Designing a nanobody against a Gilvibacter HPt domain

The target is an HPt domain-containing protein from Gilvibacter, and the sequence shown may be just one domain of it.

Target sequence: MEQPNLDYLKEISDGQPEVIAQFVGIIKEEFPGEFEQYQQLMKEKDWQHAAAMVHKLKHKISILGLKEGRAVAVTHEDALKGGDYQHSEAFAAVLNKIEVFLKDK

Starting nanobody: QVQLVESGGGLVQPGGSLRLSCAASGFTISDSYFNWYRQVPGQGLEWVTSITYEGRKIYADSVKGRFTVSRDNPKSTVSLQMNSLKPEDTGVYYCMAIVFEDELSFHWGQGTQVTVSS

Computed backbone of the complex, before any changes:
Amino acid sequence: MEQPNLDYLKEISDGQPEVIAQFVGIIKEEFPGEFEQYQQLMKEKDWQHAAAMVHKLKHKISILGLKEGRAVAVTHEDALKGGDYQHSEAFAAVLNKIEVFLKDK
Amino acid sequence: QVQLVESGGGLVQPGGSLRLSCAASGFTISDSYFNWYRQVPGQGLEWVTSITYEGRKIYADSVKGRFTVSRDNPKSTVSLQMNSLKPEDTGVYYCMAIVFEDELSFHWGQGTQVTVSS
Repeated sequence: MEQPNLDYLKEISDGQPEVIAQFVGIIKEEFPGEFEQYQQLMKEKDWQHAAAMVHKLKHKISILGLKEGRAVAVTHEDALKGGDYQHSEAFAAVLNKIEVFLKDK
Repeated sequence: QVQLVESGGGLVQPGGSLRLSCAASGFTISDSYFNWYRQVPGQGLEWVTSITYEGRKIYADSVKGRFTVSRDNPKSTVSLQMNSLKPEDTGVYYCMAIVFEDELSFHWGQGTQVTVSS
């Protein structure tokens, strides 16, 4: 099973812990609000703005090394633009992995 | 194709200022993170600063308070304002983009020389 990791952040920081910590700090500061906003937009059935939030979350998913999760996000974003929310459960599972991962950092 | 071109390097005296530019093309610039690195003589490649797609900025301790990174998405440019330059800032400065379009990928410019000397 794929799990979030810091491999990309290690690569761009040349392994420097302080730089990695700054990037992780930005993600920790931004992700909870983005996740909450995504959930609210889905509840309101505001598919266009939900897709825009999936787009933002896709970048965090990508930089945390979730390749399969990114594919889910791409599919979900595209589907939401057409009002199709069938991938919402799979996408939420990806976000929950990130939430758990960030709790330990 | 992804292209990054740095410019604005040169020779400057200690205490002086330079402004570097990175012209970007071939990808969705507004979705990308941008980074500046430098190759300092006698040292390895050193991370200098990063700016996220939403404009959050982070800096190496050695440049905090002296350097400012910025982005201008409509002009497809990222800039590095370097003030209070020191001889130890001498090096080749590289722009690097993290591109999220198909797969996450890293792209580098060719670099611009900054020389801080009396």

The site is mostly helical. On the target it includes hydrophobic Tyr8, Ile12, Val19, Phe23, Ile26 and Ile63, acidic Glu29, Glu30 and Glu34, and His55, His59, Ser62 and Arg70. Numbering runs sequentially along each chain, without an antibody scheme, and every mutation is in the binder. All structures and binding effects here are predicted by computer, not measured.

1. With the starting design as the running best, what happens on changing isoleucine 98 to valine in CDR3? The mutant ranks worse. The shorter side chain trades target Ile12 for Phe23, the pose shifts, and binder Tyr37 loses its hydrogen bond to the Ile12 backbone. That rearrangement may matter more than the missing carbon itself.

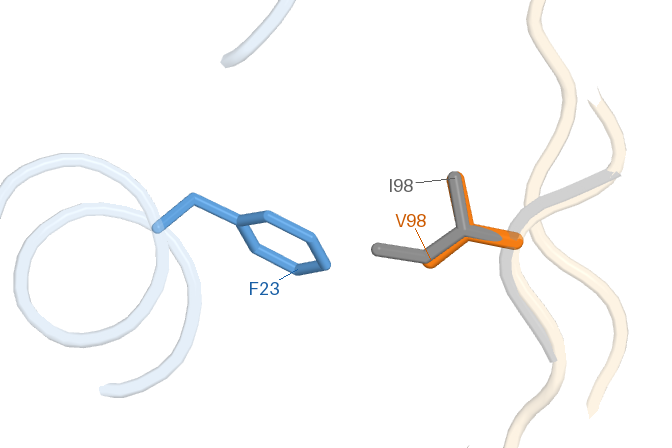
Isoleucine 98 to valine near target Phe23, with the old binder laid onto the new pose, the old side chain gray, the new one orange and the target blue. These views use one predicted model apiece and draw its polar contacts as dashes; the description keeps to bonds found in a majority of the models.

2. What about aspartate 31 to tyrosine and asparagine 35 to isoleucine in CDR1, with glutamate 103 to valine in CDR3? This ranks worse. Tyr31 still lies against target His55 and His59 but lacks the aspartate's hydrogen bond to His55. Ile35 reaches target Phe23, while binder Ser50 and Ile58 lose it. Val103 stays marginal.

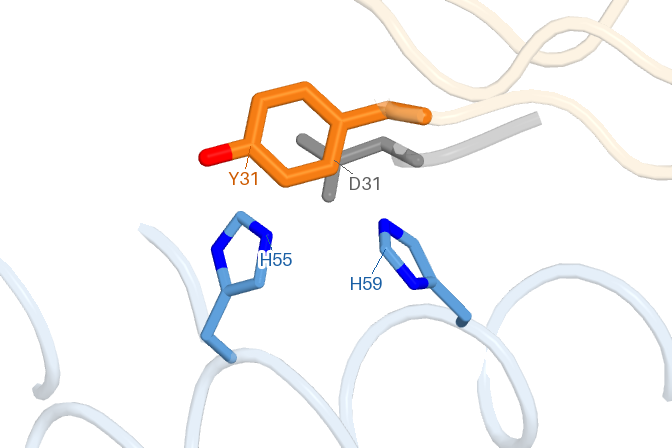
Aspartate 31 to tyrosine beside target His55 and His59.

3. Does aspartate 102 to glutamine, in CDR3, make a difference? The ranking is about the same, and the starting design stays. The backbone hydrogen bond from this position to target Arg70 goes, as does the salt bridge from binder Glu54 to target Lys56, so neither seems essential.

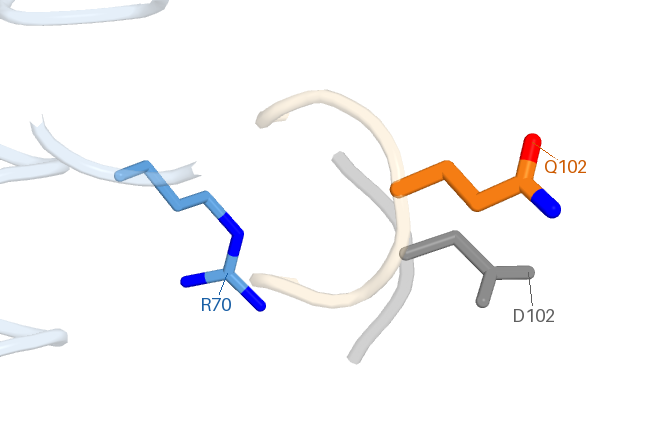
Aspartate 102 to glutamine near target Arg70.

4. How do serine 50 to asparagine in CDR2, leucine 104 to isoleucine and phenylalanine 106 to glycine in CDR3 fare? Together they rank worse. Asn50 and Ile104 keep their predecessors' partners. Glycine, however, has no side chain to replace the ring that covered target Tyr8, Glu11 and Ile12, which is the likeliest cost.

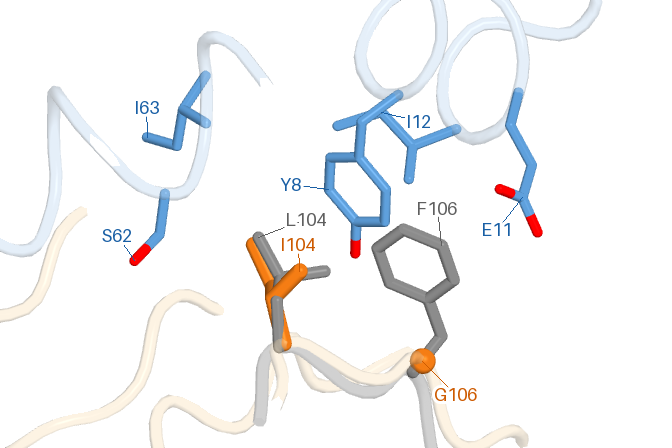
Leucine 104 to isoleucine and phenylalanine 106 to glycine, with target Tyr8, Glu11, Ile12, Ser62 and Ile63.

5. Suppose CDR3 takes phenylalanine 100 to tryptophan, glutamate 101 to proline and leucine 104 to isoleucine? The result ranks worse. Trp100 keeps target His59 but loses Ser62, and positions 100 and 101 both lose backbone hydrogen bonds to target Arg70. Ile104 adds contact with target Ile12, but the pose shifts and binder Asp31 drops its hydrogen bond to target His55.

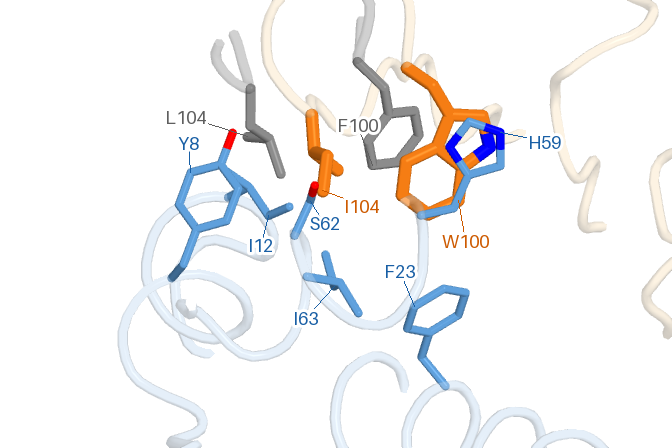
Leucine 104 to isoleucine and phenylalanine 100 to tryptophan, with target Tyr8, Ile12, His59, Ser62 and Ile63.

6. What follows from aspartate 31 to glutamate, glutamate 54 to arginine in CDR2, and glutamate 101 to aspartate? The mutant ranks better and becomes the running best. Binder Glu54 paired with target Lys56 but sat near like-charged Glu30 and Glu34; arginine replaces that repulsion with a salt bridge to Glu30. The longer Glu31 hydrogen-bonds to both target His55 and His59, while Asp101 only grazes Arg70. The first two changes look helpful, though neither is isolated.

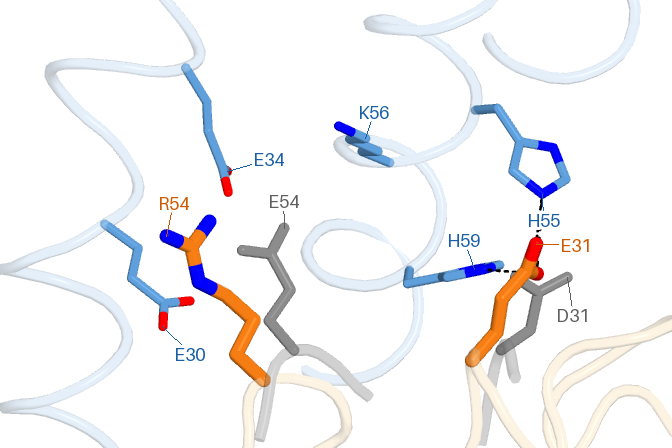
Glutamate 54 to arginine and aspartate 31 to glutamate, with target Glu30, Glu34, His55, Lys56 and His59.

7. And glutamate 31 to aspartate, arginine 54 to glutamate and glutamate 103 to serine? This ranks far worse. Position 54 swaps target Glu30 for Lys56 again, Asp31 bonds only to target His55, and Ser103 has no lasting contact. The pose also moves, breaking the bond from binder Tyr37 to the target Ile12 backbone.

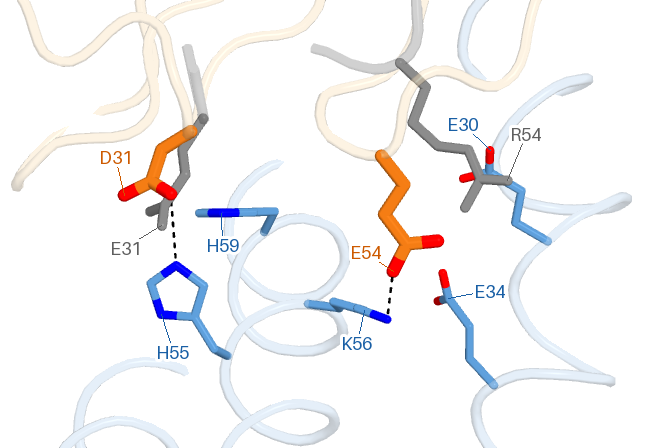
Glutamate 31 to aspartate and arginine 54 to glutamate, with target Glu30, Glu34, His55, Lys56 and His59.

8. What if glutamate 31 to aspartate and arginine 54 to glutamate come with aspartate 102 to glycine? The mutant ranks worse. Gly102 keeps the backbone bond to target Arg70, which needs no side chain. Glu54 again sits near target Glu34, and Asp31 lacks the hydrogen bond to target His59, so suspicion falls on the two reversions.

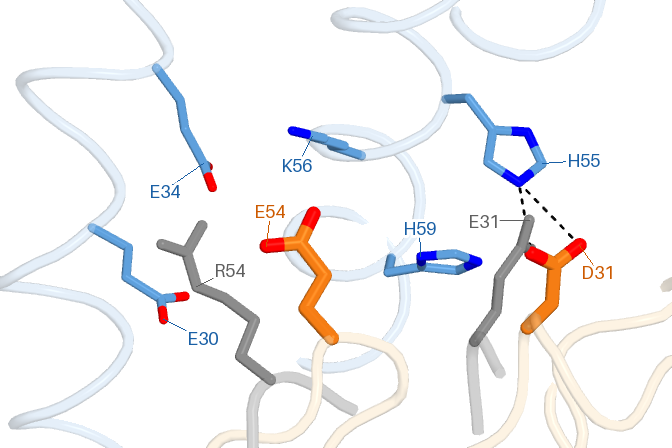
Glutamate 31 to aspartate and arginine 54 to glutamate near target Glu30, Glu34, His55, Lys56 and His59.

9. How does CDR3 respond to isoleucine 98 to tyrosine, leucine 104 to arginine and phenylalanine 106 to tyrosine? The design ranks far worse, with no reliable binding pose predicted. The old residues together covered target Tyr8, Ile12 and Ile63. Added bulk and charge plausibly suit that greasy patch poorly, but there are no new contacts to check.

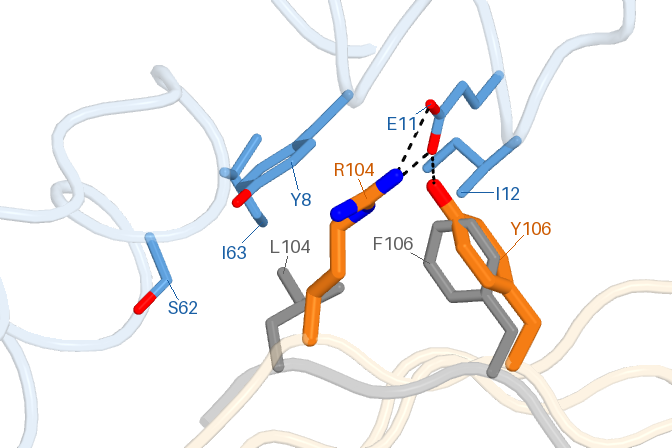
Phenylalanine 106 to tyrosine and leucine 104 to arginine, with target Tyr8, Glu11, Ile12, Ser62 and Ile63.

10. Where do glutamate 31 to aspartate, serine 50 to glycine and aspartate 101 to glutamate land? They rank worse. Glu101 regains a backbone bond to target Arg70, but Asp31 gives up the hydrogen bond to target His59 and Gly50 leaves target Phe23. Because Arg54 is retained, the decline must have another source.

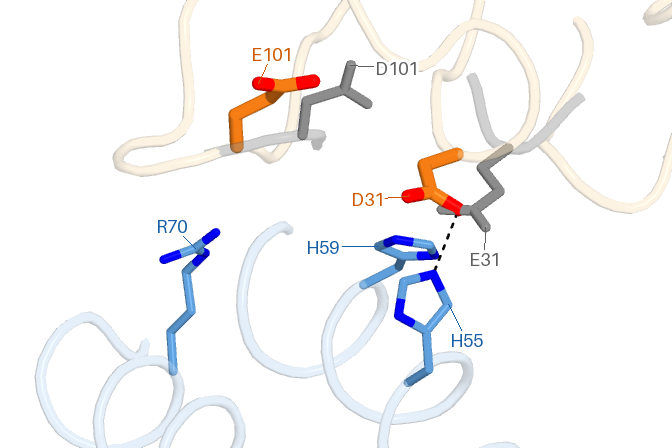
Glutamate 31 to aspartate and aspartate 101 to glutamate, with target His55, His59 and Arg70.

11. What of tyrosine 33 to aspartate in CDR1, tyrosine 59 to aspartate in CDR2 and phenylalanine 100 to leucine? The combination ranks far worse. Position 33 leaves target Phe23 and hydrogen-bonds to target His59, while binder Glu31 loses its own bond there. Leu100 misses target Ser62, and Asp59 remains peripheral. Losing two rings from the interface may explain the drop.

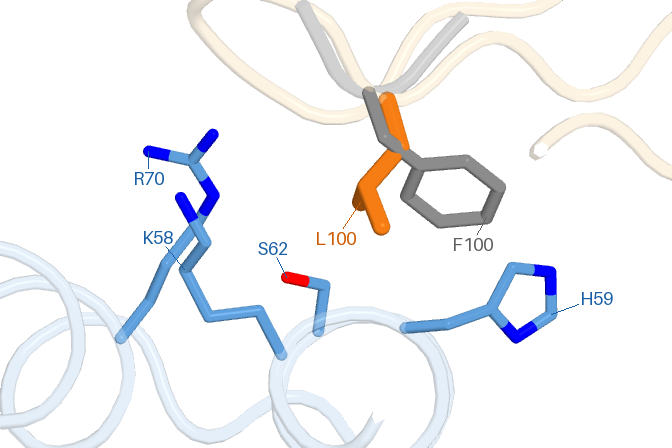
Phenylalanine 100 to leucine, with target Lys58, His59, Ser62 and Arg70.

12. What does tyrosine 53 to aspartate, in CDR2, do alone? It ranks better and is carried forward as the running best. The tyrosine only brushed target Glu34 and Lys60, and the aspartate has no stable partner. Binder Glu31 now rests against target His59 without hydrogen-bonding to it, and binder Tyr33 and Met96 lose some packing. These contacts do not explain the gain.

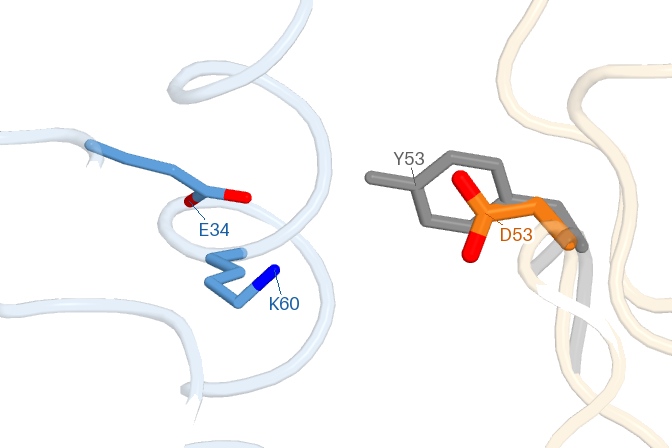
Tyrosine 53 to aspartate near target Glu34 and Lys60.

13. How about phenylalanine 100 to valine, aspartate 102 to tyrosine and leucine 104 to glutamine? This mutant ranks far worse. Polar Gln104 abandons the leucine's packing against target Tyr8, Ser62 and Ile63, and the smaller Val100 keeps only target His59. Tyr102 preserves the backbone bond to target Arg70, so lost hydrophobic coverage is the likelier cause.

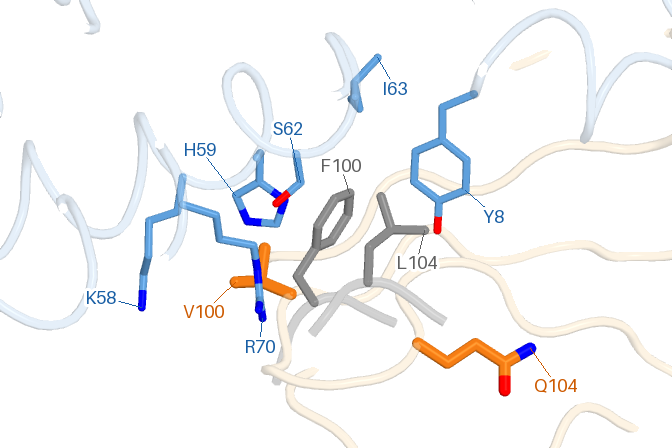
Phenylalanine 100 to valine and leucine 104 to glutamine, with target Tyr8, His59, Ser62 and Ile63.

14. What comes of arginine 56 to asparagine in CDR2, aspartate 102 to alanine and leucine 104 to tyrosine? They rank far worse. Asn56 still touches target Ile26 but exchanges a salt bridge with Glu29 for a hydrogen bond to Glu30. Ala102 loses the bond to target Arg70. Tyr104 retains only target Tyr8, suggesting that a ring fits this spot poorly.

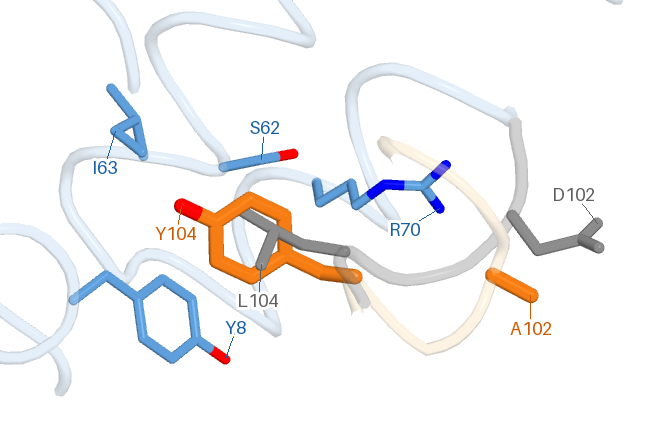
Leucine 104 to tyrosine and aspartate 102 to alanine, with target Tyr8, Ser62, Ile63 and Arg70.

15. Now what about glutamate 31 to aspartate, arginine 54 to glutamate and leucine 104 to isoleucine? The outcome is a far worse ranking. Arg54 had been bridging both target Glu30 and Glu34, whereas Glu54 pairs with Lys56. Asp31 loses both target histidines. Ile104 finds new partners, including target Ile12, but in a shifted pose where binder Tyr37, Trp47 and Ser50 lose their usual contacts.

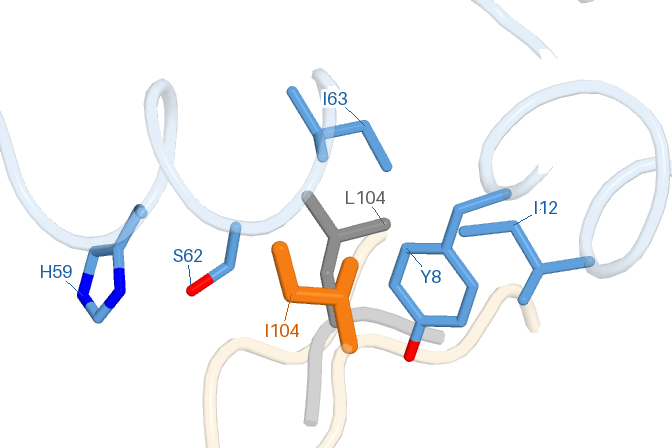
Leucine 104 to isoleucine, with the old binder laid onto the new pose, beside target Tyr8, Ile12, His59, Ser62 and Ile63.

16. What results from threonine 52 to isoleucine in CDR2, phenylalanine 100 to threonine and phenylalanine 106 to tryptophan? The mutant ranks far worse. Ile52 gains packing against target Ile26 and Thr100 a hydrogen bond to target His59, but Thr100 misses Ser62 and Trp106 misses Ile12. The altered pose also brings binder Asp53 near target Glu30 and Glu34, where repulsion is expected.

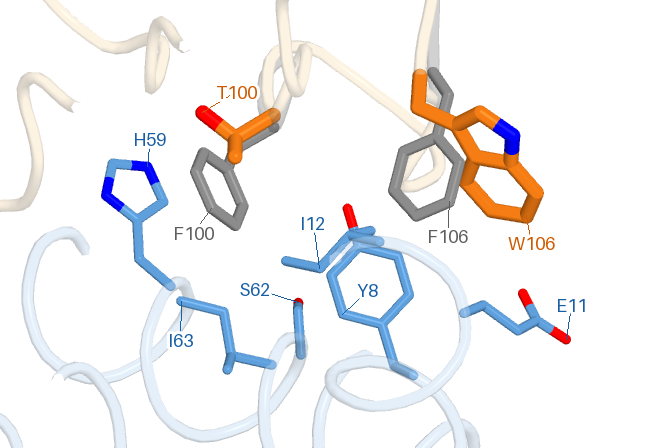
Phenylalanine 106 to tryptophan and phenylalanine 100 to threonine, with target Tyr8, Glu11, Ile12, His59 and Ser62.

17. How do tyrosine 33 to isoleucine, lysine 57 to isoleucine in CDR2 and isoleucine 98 to valine perform? They rank better, giving a new running best. Neither Ile33 nor Ile57 holds a lasting contact, Val98 keeps target Ile12 but loses Ile63, and binder Ile58 gains target Ile26. These small changes do not clearly explain the improvement. Valine 98 ranked worse alone in the starting design, so its effect may depend on its surroundings.

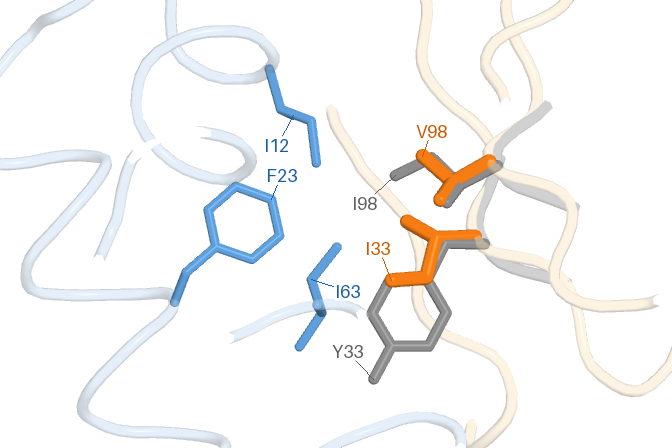
Isoleucine 98 to valine and tyrosine 33 to isoleucine, with target Ile12, Phe23 and Ile63.

18. What happens with serine 50 to methionine, arginine 54 to histidine and leucine 104 to asparagine? This ranks far worse. Met50 still meets target Phe23. His54, probably mostly uncharged, hydrogen-bonds to target Glu30 but loses the salt bridge with Glu34. Asn104 adds hydrogen bonds yet leaves target Ile63, and those polar contacts apparently cannot offset the combined losses.

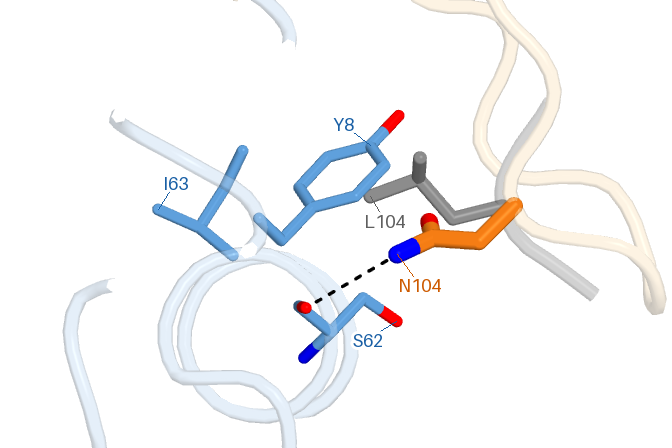
Leucine 104 to asparagine beside target Tyr8, Ser62 and Ile63.

19. And serine 50 to aspartate, phenylalanine 100 to leucine and aspartate 102 to proline? The mutant ranks far worse, and its placement on the target is uncertain. A charge now replaces the serine that faced target Phe23, the ring covering target His59, Ser62 and Ile63 is gone, and proline may distort CDR3. Any of these could contribute.

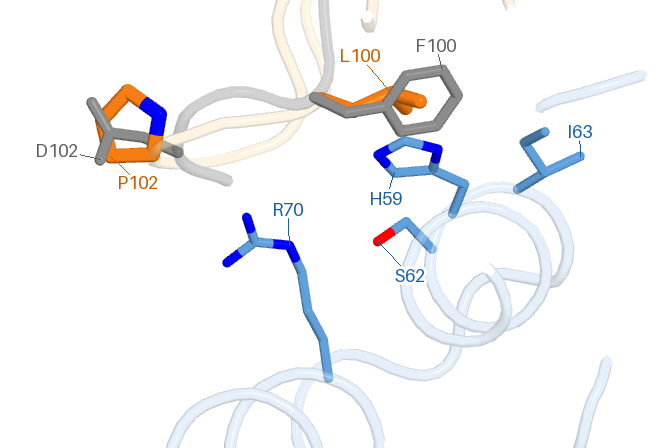
Phenylalanine 100 to leucine and aspartate 102 to proline, with target His59, Ser62, Ile63 and Arg70.

The overall best is mutant 17, which ranks far better than the start and has a confidently predicted interface. It carries Glu31, Ile33, Asp53, Arg54, Ile57, Val98 and Asp101.

Final sequence: QVQLVESGGGLVQPGGSLRLSCAASGFTISESIFNWYRQVPGQGLEWVTSITDRGRIIYADSVKGRFTVSRDNPKSTVSLQMNSLKPEDTGVYYCMAVVFDDELSFHWGQGTQVTVSS

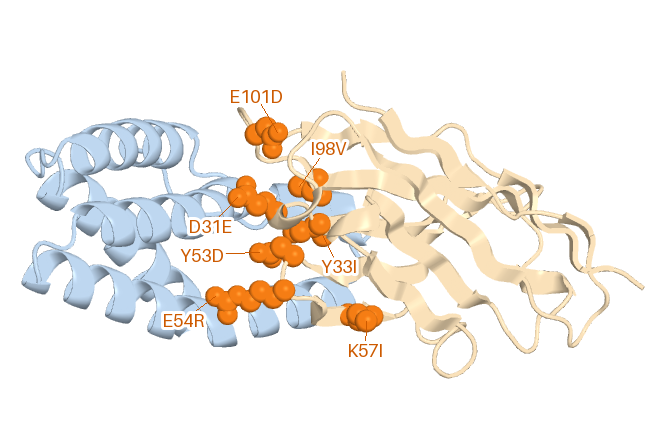
The final complex, with the target pale blue, the binder pale orange and side chains that differ from the start as orange spheres.

What does this target want from a binder? The predictions favor a hydrophobic CDR3: Phe100 against target His59, Ser62 and Ile63, Leu104 against Tyr8, Ser62 and Ile63, Phe106 against Tyr8, Glu11 and Ile12, and an aliphatic residue at 98 against Ile12. Every mutant replacing 100, 104 or 106 ranks lower, although each carries other mutations too. Beside them, small, uncharged Ser50 meets target Phe23 and Ile58 covers Gln22, Phe23 and Ile26, while framework Tyr37 and Trp47 hold the target's Ile12 backbone and Val19.

Among the charged positions, the predictions favor arginines at binder 54 and 56, facing target Glu29, Glu30 and Glu34, and glutamate at 31, reaching target His55 and His59. Binder 53 does better with aspartate than tyrosine, and 102 tolerates glutamine. They disfavor an acid at 54, polar or bulky replacements at 104, and extra contacts gained at the expense of the hydrophobic patch.